Mutating a minibinder against dihydroneopterin aldolase

The target is 7,8-dihydroneopterin aldolase from Tessaracoccus.

Target sequence: MHSPSQGGSTTNGPSRRSRPHRGSVPVGCASLGLSRRERPIDRITLTGLTATGYHGVFEHERREGQAFVVDVELELPLETSSDDLDDTVSYATIADEVEAVICGEPRNLIETVAGEIAERCLRHGRVERVTVTVHKPHAPLTQAFQDVSVTISRSRHV

Starting binder sequence: QRYYVEVNRLSEEEIEKLPGYRENVERIRRGEAYSILVEHEGKTYTLYYSKREKKFVAEEVELR

Predicted complex (target, then binder):
């Protein structure tokens, strides 16, 4: 009975970065972005969005609720010259959508909650990649702990 | 698909006999947990503060 299935955790190590030299373009490559590793990309980050939700596999969780905390990182090119709302993704809109998922239909697993948040974020066409972390710091476990979370990453495919 | 259902509630005398009861209640009161799983005599219980009943309860749970 020590195997509650509430939220798994996966940790990925960071990868090395390389910085392209300005003004160097390989001959014969049609500007495909030939660095296969970790090109710098702009991002919008929403950290620590907290709301009450009812996700979990125990009846009392569905009845009593608990706090969930979400971090979202959106990767997209950011226009910094136009000063135009139409040239970005509104972090206020993302926050509303994330909160709606946290407070919405109860799910068994926080992996599922993270997937739904990622799906919502990717509906914004400018978003190229999203990383979602869902924290469930009050998950019912036998152990004392500070936090449990899951992190997923999803890219646009087309 | 699988879900833990509540199948028995412990009496107040029985709750106090759960392993770690006092420490677990203090953890919940300090906001370090909302609910805590306790394994005892081959059964699994969830210990939490019921807002509606305004008391600590423990429910035996089974996976269905």
């Amino acid at each position: 009975m020590h195997s509650p299935s509430q939220g798994g955790s996966t940790t990925n190590g960071p990868s090395r970065r390389s910085r392209p030299h300005r003004g160097s373009v390989p001959v014969g490559c049609a500007s495909l972005g030939l660095s296969r590793r970790e090109r710098p990309i702009d991002r919008i980050t929403l950290t620590g969005l907290t709301a009450t939700g009812y996700h979990g596999v125990f009846e009392h969780e569905r009845r009593e609720g608990q706090a969930f905390v979400v971090d979202v990182e959106l990767e997209l090119p950011l226009e910094t010259s136009s000063d135009d709302l139409d040239d970005t993704v509104s972090y206020a809109t993302i926050a509303d959508e994330v909160e709606a998922v946290i407070c919405g239909e109860p799910r068994n697993l926080i992996e599922t909650v993270a997937g739904e948040i990622a799906e919502r974020c990717l509906r914004h066409g400018r978003v190229e990649r999203v990383t979602v972390t869902v924290h469930k710091p009050h998950a019912p476990l036998t152990q004392a702990f500070q936090d449990v979370s899951v992190t997923i990453s999803r890219s646009r495919h087309v | 698909q699988r879900y833990y259902v509540e199948v028995n509630r412990l009496s107040e005398e029985e709750i106090e006999k759960l392993p770690g009861y006092r420490e677990n209640v203090e953890r919940i009161r300090r906001g370090e947990a909302y609910s805590i799983l306790v394994e005892h005599e081959g059964k699994t219980y969830t210990l939490y503060y019921s807002k509606r009943e305004k008391k600590f309860v423990a429910e035996e749970v089974e996976l269905r």

Nothing here was measured in a lab: the structures are computed, and each effect is judged from a prediction of the interface.

1. Problem: The starting design is the first parent. Its loop residue Tyr3 rests against the target's Val57, Phe58, Glu59 and Arg62. What does mutating Tyr3 to Phe do? Solution: The mutation is predicted to weaken binding and is not kept. The variant has no reliable pose, so its contacts cannot show why losing the hydroxyl matters here.

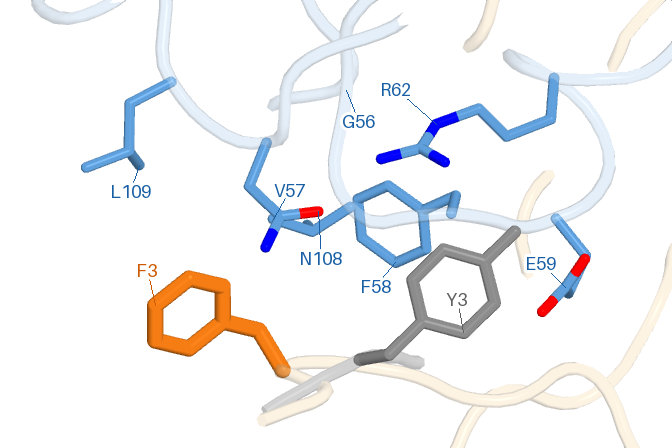
Tyr3 to Phe near the target's Val57, Phe58, Glu59 and Arg62, with the old side chain gray, the new one orange and target residues blue. Each close-up shows one of several predicted models, with close polar atoms joined by dashes; the text counts only contacts that most of the models share.

2. Problem: Tyr4, in the binder's first strand, forms backbone hydrogen bonds with the target's Val57 and Glu59 and lies against Val57 and Phe58. How does Tyr4 to Asn fare? Solution: It is predicted to be strongly deleterious, and the parent stays. No binding position is predicted with confidence. A short polar amide probably cannot cover this hydrophobic patch as the ring does.

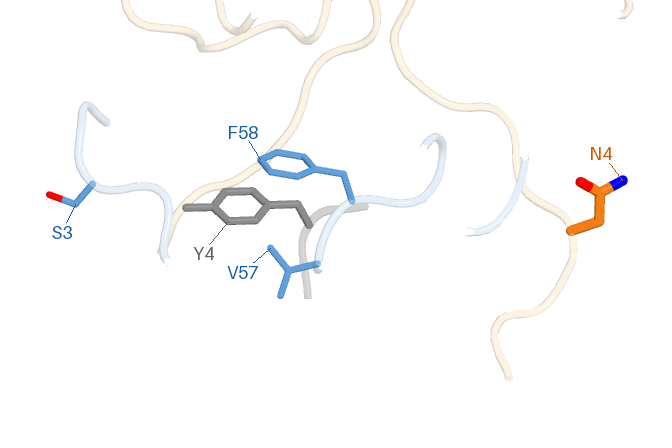
Tyr4 to Asn, overlaid on the parent's pose beside the target's Val57 and Phe58.

3. Problem: The binder's Gln1 grazes the target's Asn108, Arg27 in the second helix touches Ala144, and loop residue Ser35 sits against His60 and hydrogen bonds to it. What follows from Gln1 to Asn, Arg27 to Ile and Ser35 to Tyr together? Solution: The variant scores far below the parent and is dropped. Its placement is uncertain. Tyrosine may be too bulky beside His60, but the mutations cannot be judged separately.

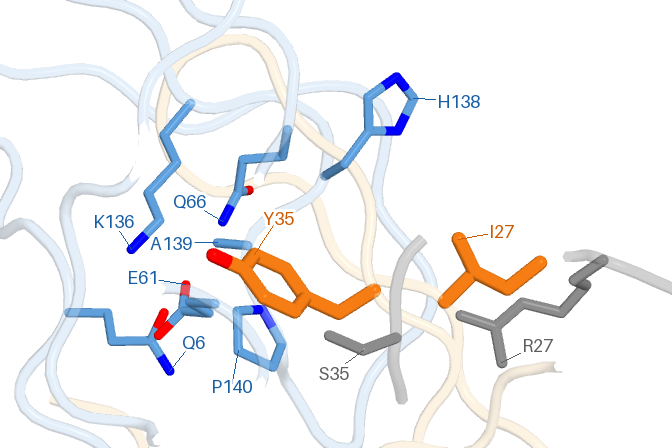
Ser35 to Tyr and Arg27 to Ile, overlaid on the parent's pose, with the target's Gln66, His138 and Pro140.

4. Problem: Glu6, in the binder's first strand, forms a salt bridge with the target's Arg63 and hydrogen bonds to the backbone of His60. It also lies against the target's like-charged Glu59 and bonds to it through its own backbone. What is the effect of Glu6 to Asp? Solution: Predicted binding diminishes, so Glu6 stays. The variant yields no dependable pose. Aspartate keeps the charge but is a methylene shorter, which suggests that reach matters.

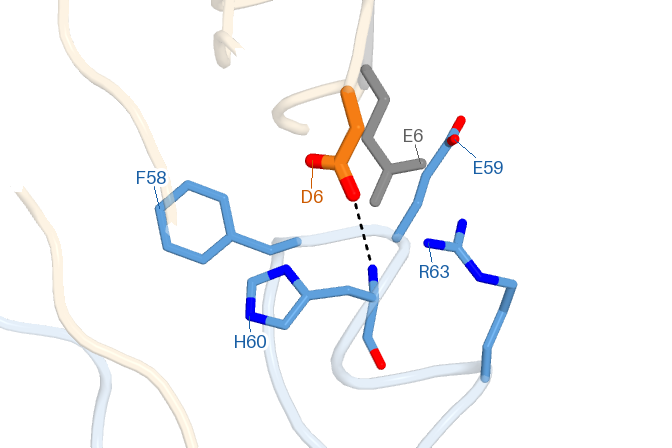
Glu6 to Asp near the target's Glu59, His60 and Arg63.

5. Problem: Besides Glu6 and its links to the target's Glu59, His60 and Arg63, the binder has Tyr34 in a loop against Gln66 and His138, and Ile36 in the second strand just brushing Leu141. How do Glu6 to Tyr, Tyr34 to Arg and Ile36 to Ala fare together? Solution: The set is predicted to be very harmful and is discarded. No trustworthy pose emerges. Removing the charge that pairs with Arg63 is one plausible cause, though any of the mutations could contribute.

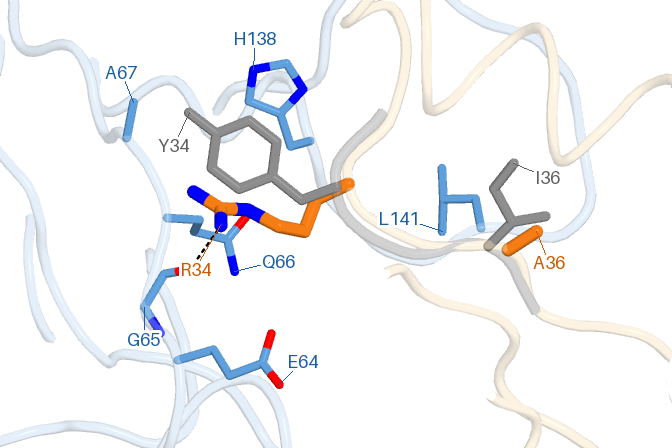
Tyr34 to Arg and Ile36 to Ala, with the target's Gln66, His138 and Leu141.

6. Problem: The binder's Tyr4 covers the target's Val57 and Phe58, Glu6 pairs with Arg63, and loop residue Lys51 hydrogen bonds to the backbone of Glu64. What happens with Tyr4 to Thr, Glu6 to Asn and Lys51 to Leu? Solution: Binding is predicted to weaken sharply, and the parent is retained. The pose is too uncertain to read. An aromatic ring, a negative charge and a hydrogen bond donor all go at once, so no single loss can be blamed.

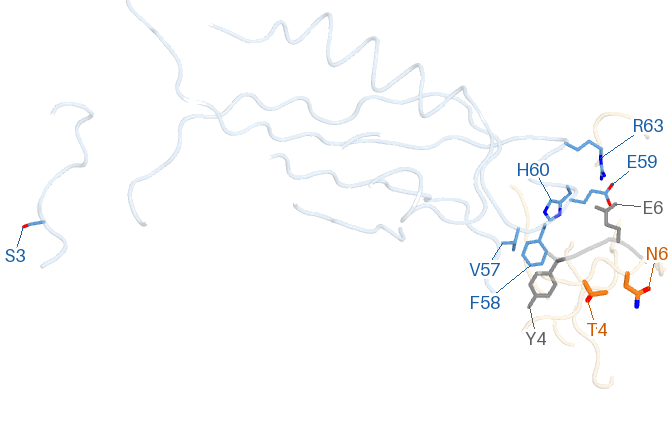
Tyr4 to Thr and Glu6 to Asn, with the target's Val57, Phe58, Glu59, His60 and Arg63.

7. Problem: Thr46, in the binder's third strand, touches the target's His60 and hydrogen bonds to it. What does Thr46 to Val do? Solution: It is predicted to boost binding greatly, and this variant becomes the parent. Val46 still contacts His60, without the hydrogen bond, and the binder's Gln1 gains a hydrogen bond to the target's Asn108. Valine has nearly the shape of threonine, with a methyl in place of the hydroxyl. A snug nonpolar contact, perhaps helped by valine's preference for strands, seems worth more here than the polar bond.

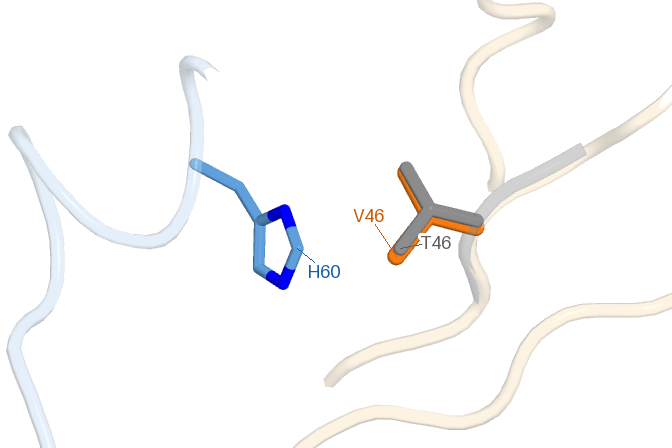
Thr46 to Val beside the target's His60.

8. Problem: In the parent carrying Val46, the binder's Tyr3 lies against the target's Val57, Phe58, Glu59 and Arg62. How does Tyr3 to Phe fare in this setting? Solution: The mutation is predicted to be beneficial and joins Val46 in the parent. Phe3 touches the same residues, so the contacts do not explain the gain. The same mutation scored below the starting design in variant 1, a sign that its effect depends on the rest of the binder.

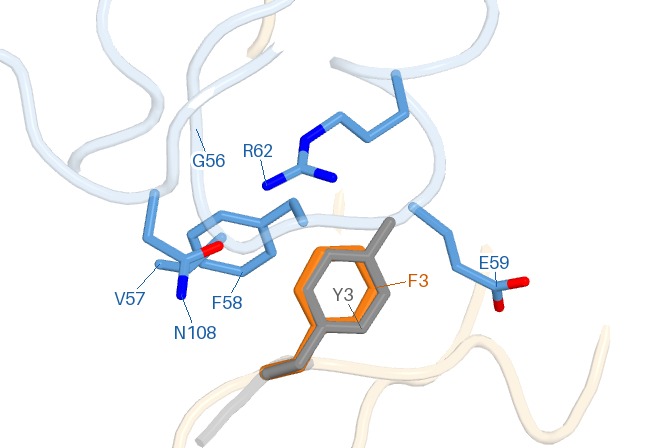
Tyr3 to Phe with the target's Val57, Phe58, Glu59 and Arg62.

9. Problem: The binder's loop residue Glu32 makes only glancing contact with the target's His138. What comes of Glu32 to Pro? Solution: The variant scores far below the parent and is set aside. Yet Pro32 gains a backbone hydrogen bond to His138 and touches the target's Gln146, while the binder's Ser50 and Lys51 gain hydrogen bonds to Glu64. These additions do not account for the result. Proline may constrain the loop unfavorably, or the lost charge may matter.

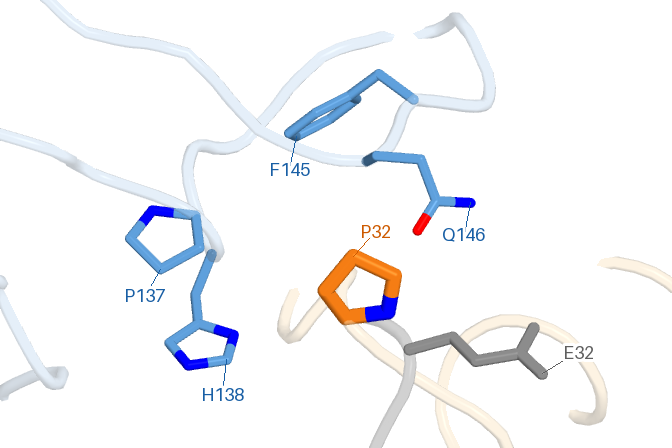
Glu32 to Pro near the target's His138, Phe145 and Gln146.

10. Problem: The binder's Glu6 still contacts the target's Glu59, the His60 backbone and Arg63. What does Glu6 to Asn do on its own? Solution: It is predicted to be highly deleterious and is not carried forward. Asn6 keeps the contacts with the target's Glu59 but loses the His60 bond and the salt bridge. The binder's own Glu59 now pairs with the target's Arg63, evidently without making up the loss. Together with the aspartate result, this suggests that position 6 needs both length and negative charge.

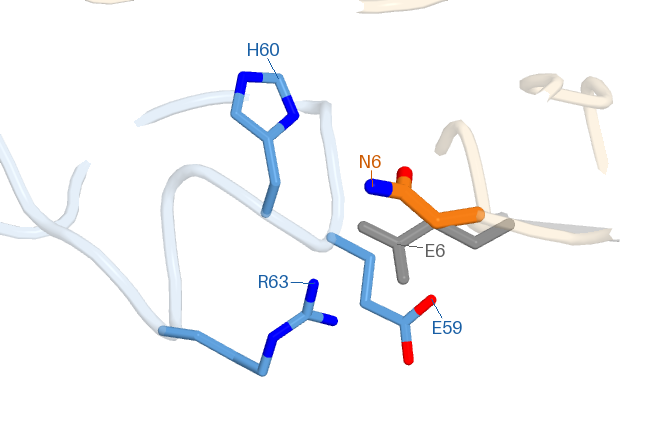
Glu6 to Asn beside the target's Glu59, His60 and Arg63.

11. Problem: The binder's Val46 sits against the target's His60. What is the effect of Val46 to Phe? Solution: Binding is predicted to weaken, so valine remains. The ring reaches the target's Phe58 and Pro140 as well as His60, but the binder's Ser35 loses its hold on His60 and Glu6 loses its bond to that residue's backbone. The larger side chain probably crowds its neighbors, so the site appears to suit a compact hydrophobic residue.

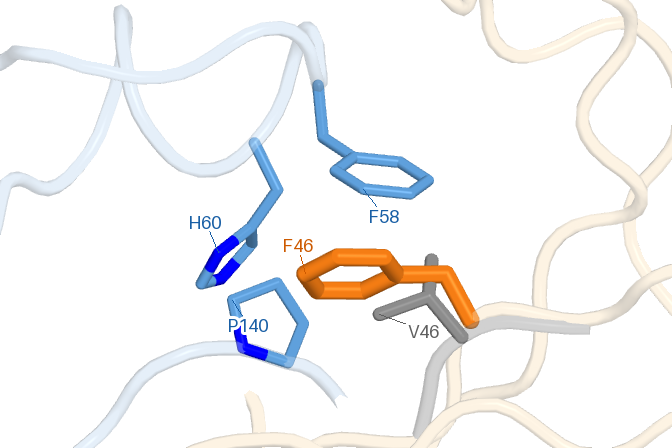
Val46 to Phe with the target's Phe58, His60 and Pro140.

12. Problem: The binder's Tyr4 pairs its backbone with the target's Val57 and Glu59 and covers Val57 and Phe58. How does Tyr4 to Met fare? Solution: It is predicted to be very harmful, leaving the parent unchanged. The variant cannot be placed with confidence. Since hydrophobic methionine fares poorly, as polar asparagine did, the patch may need the broad, rigid face of a ring.

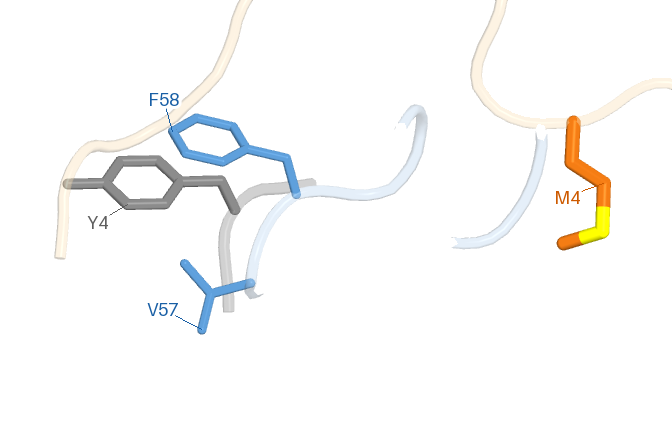
Tyr4 to Met, overlaid on the parent's pose beside the target's Val57 and Phe58.

13. Problem: In the binder's loops, Arg2 skims the target's Val57 and Asn108, and Ala33 skims His138. Leu37, in the second strand, contacts Phe58, Pro140, Leu141 and Thr142 and pairs its backbone with Leu141. What follows from Arg2 to Pro, Ala33 to Gln and Leu37 to Val? Solution: The combination is predicted to strengthen binding and becomes the parent. Val37 keeps leucine's contacts, and Gln33 reaches the target's Phe145. Pro2 takes over from Phe3 against Phe58, Glu59 and Arg62. Phe3 now touches Asn108 and pairs its backbone with Val57, while Gln1 bonds to Asn108 through its backbone. The rearranged N-terminus may fit better, but no mutation can be credited alone.

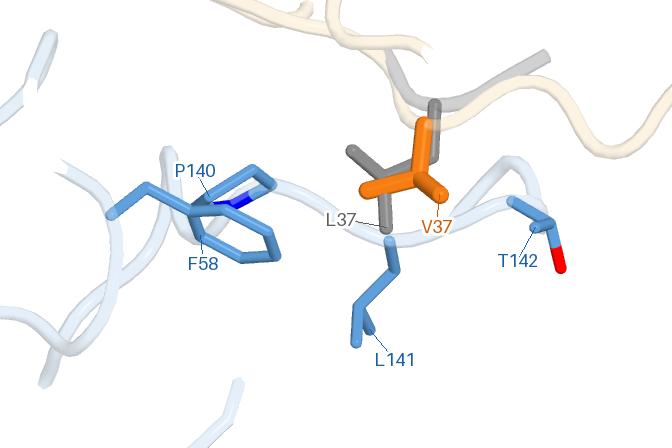
Leu37 to Val among the target's Phe58, Pro140, Leu141 and Thr142.

14. Problem: The binder's Tyr34 rests on the target's Gln66 and His138. What does Tyr34 to Arg do by itself? Solution: The variant scores below the parent, and tyrosine is kept. Arg34 touches both residues, adds a hydrogen bond to the backbone of the target's Gly65, and bonds to His138 through its own backbone. The contacts offer no clear explanation, though a flat ring may fit this surface better than a flexible, charged chain.

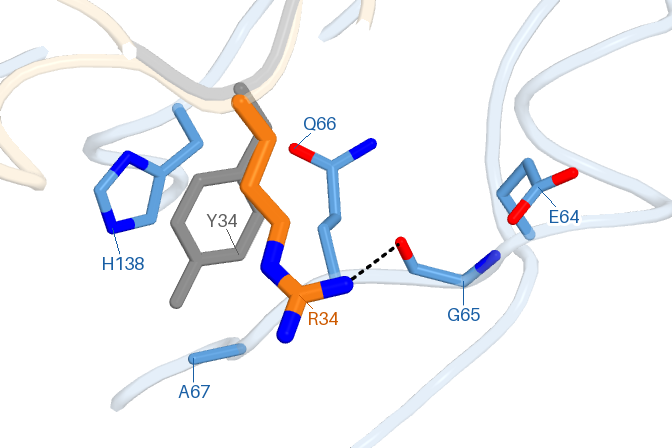
Tyr34 to Arg near the target's Gly65, Gln66 and His138.

15. Problem: Ile36, in the binder's second strand, only brushes the target's Leu141. What is the effect of Ile36 to Met? Solution: Predicted binding diminishes greatly, and the mutation is dropped. Met36 brushes Leu141 just as lightly. Elsewhere, the binder's Gln1 loses its backbone bond to Asn108 and Glu6 its bond to His60, while the binder's Glu59 gains a salt bridge with the target's Arg63. The effect looks indirect: isoleucine may support the sheet that positions other residues.

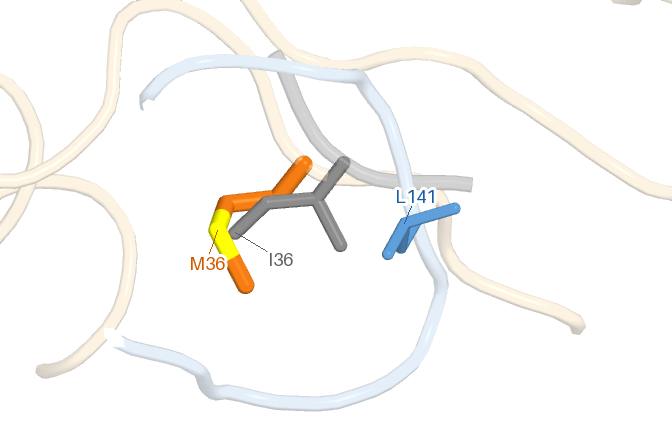
Ile36 to Met beside the target's Leu141.

16. Problem: The binder's Ser35 lies against the target's His60 and hydrogen bonds to it. How does Ser35 to Phe fare? Solution: It is predicted to be strongly deleterious, so serine stays. The pose shifts, and Phe35 instead meets the target's Gly13, Pro14, Pro26, Gly28, Cys29 and Leu32, pairing its backbone with Gly13. The binder's Gln1 and Phe3 lose contacts with Asn108, and Glu6 loses its His60 bond. A large ring probably does not fit beside His60, which is consistent with the Tyr35 combination in variant 3.

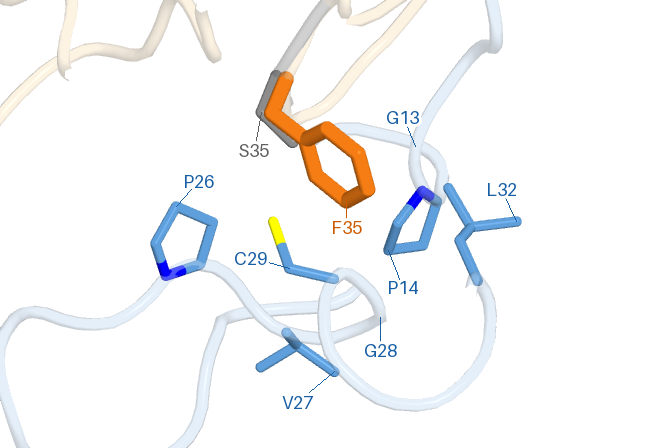
Ser35 to Phe, with the parent laid onto the variant's pose, near the target's Gly13, Pro14, Pro26, Gly28, Cys29 and Leu32.

17. Problem: The binder's Tyr4 covers the target's Val57 and Phe58 and pairs its backbone with Val57, while Ile36 grazes Leu141. Tyr48, in the third strand, lies against His60 and Glu64 and hydrogen bonds to Arg63. What comes of Tyr4 to Ile, Ile36 to Phe and Tyr48 to Val? Solution: The variant scores far below the parent and is not kept. It has no reliable pose. Earlier single mutations at positions 4 and 36 were each costly, so this result says little about Tyr48 itself.

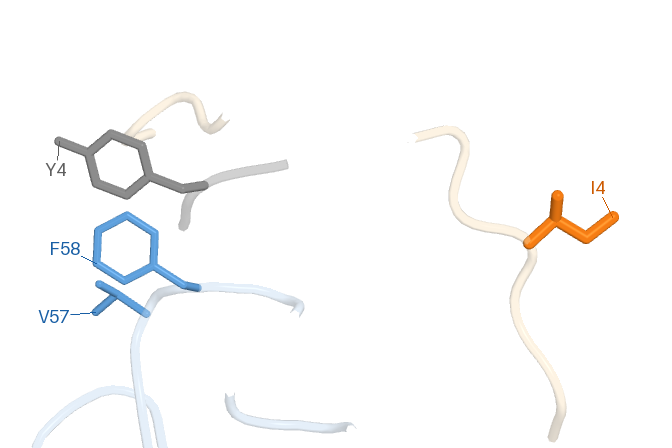
Tyr4 to Ile, overlaid on the parent's pose beside the target's Val57 and Phe58.

The best design overall is variant 13, which carries Arg2 to Pro, Tyr3 to Phe, Ala33 to Gln, Leu37 to Val and Thr46 to Val. It scores far above the starting design, and its interface is predicted with confidence.

Final binder sequence: QPFYVEVNRLSEEEIEKLPGYRENVERIRRGEQYSIVVEHEGKTYVLYYSKREKKFVAEEVELR

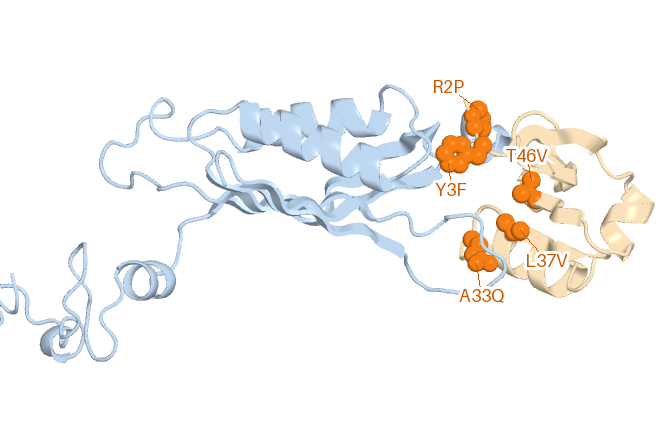
The final complex, with the target pale blue, the binder pale orange and the side chains that differ from the start as orange spheres.

The predictions favor a binder that grips the target from Val57 to Glu64, with further support from Asn108 and the loop from His138 to Phe145. Along the first stretch, they favor tyrosine at binder position 4 over Val57 and Phe58, and glutamate at position 6 to reach Arg63 and the His60 backbone. Around the target's His60, they favor a small hydrogen-bonding serine at 35 and a compact nonpolar valine at 46, the largest predicted gain. The binder's Tyr48 also lines this site, although it was never mutated alone.

Leucine or valine at binder position 37 fits against the target's Phe58 and Pro140 to Thr142 while pairing its backbone with Leu141. Tyrosine is preferred to arginine at 34, against Gln66 and His138. Phe3 is favored only once Val46 is present, and Pro2, Gln33 and Val37 are supported only as a group.

The predictions argue against replacing the ring at binder position 4, shortening or neutralizing Glu6, and placing bulky rings at 35 or 46. They also disfavor proline at 32 and methionine at 36, even though the original residues hardly meet the target. Added contacts do not reliably improve a design, and the favored changes leave the arrangement around the target's Phe58, His60 and Arg63 largely intact.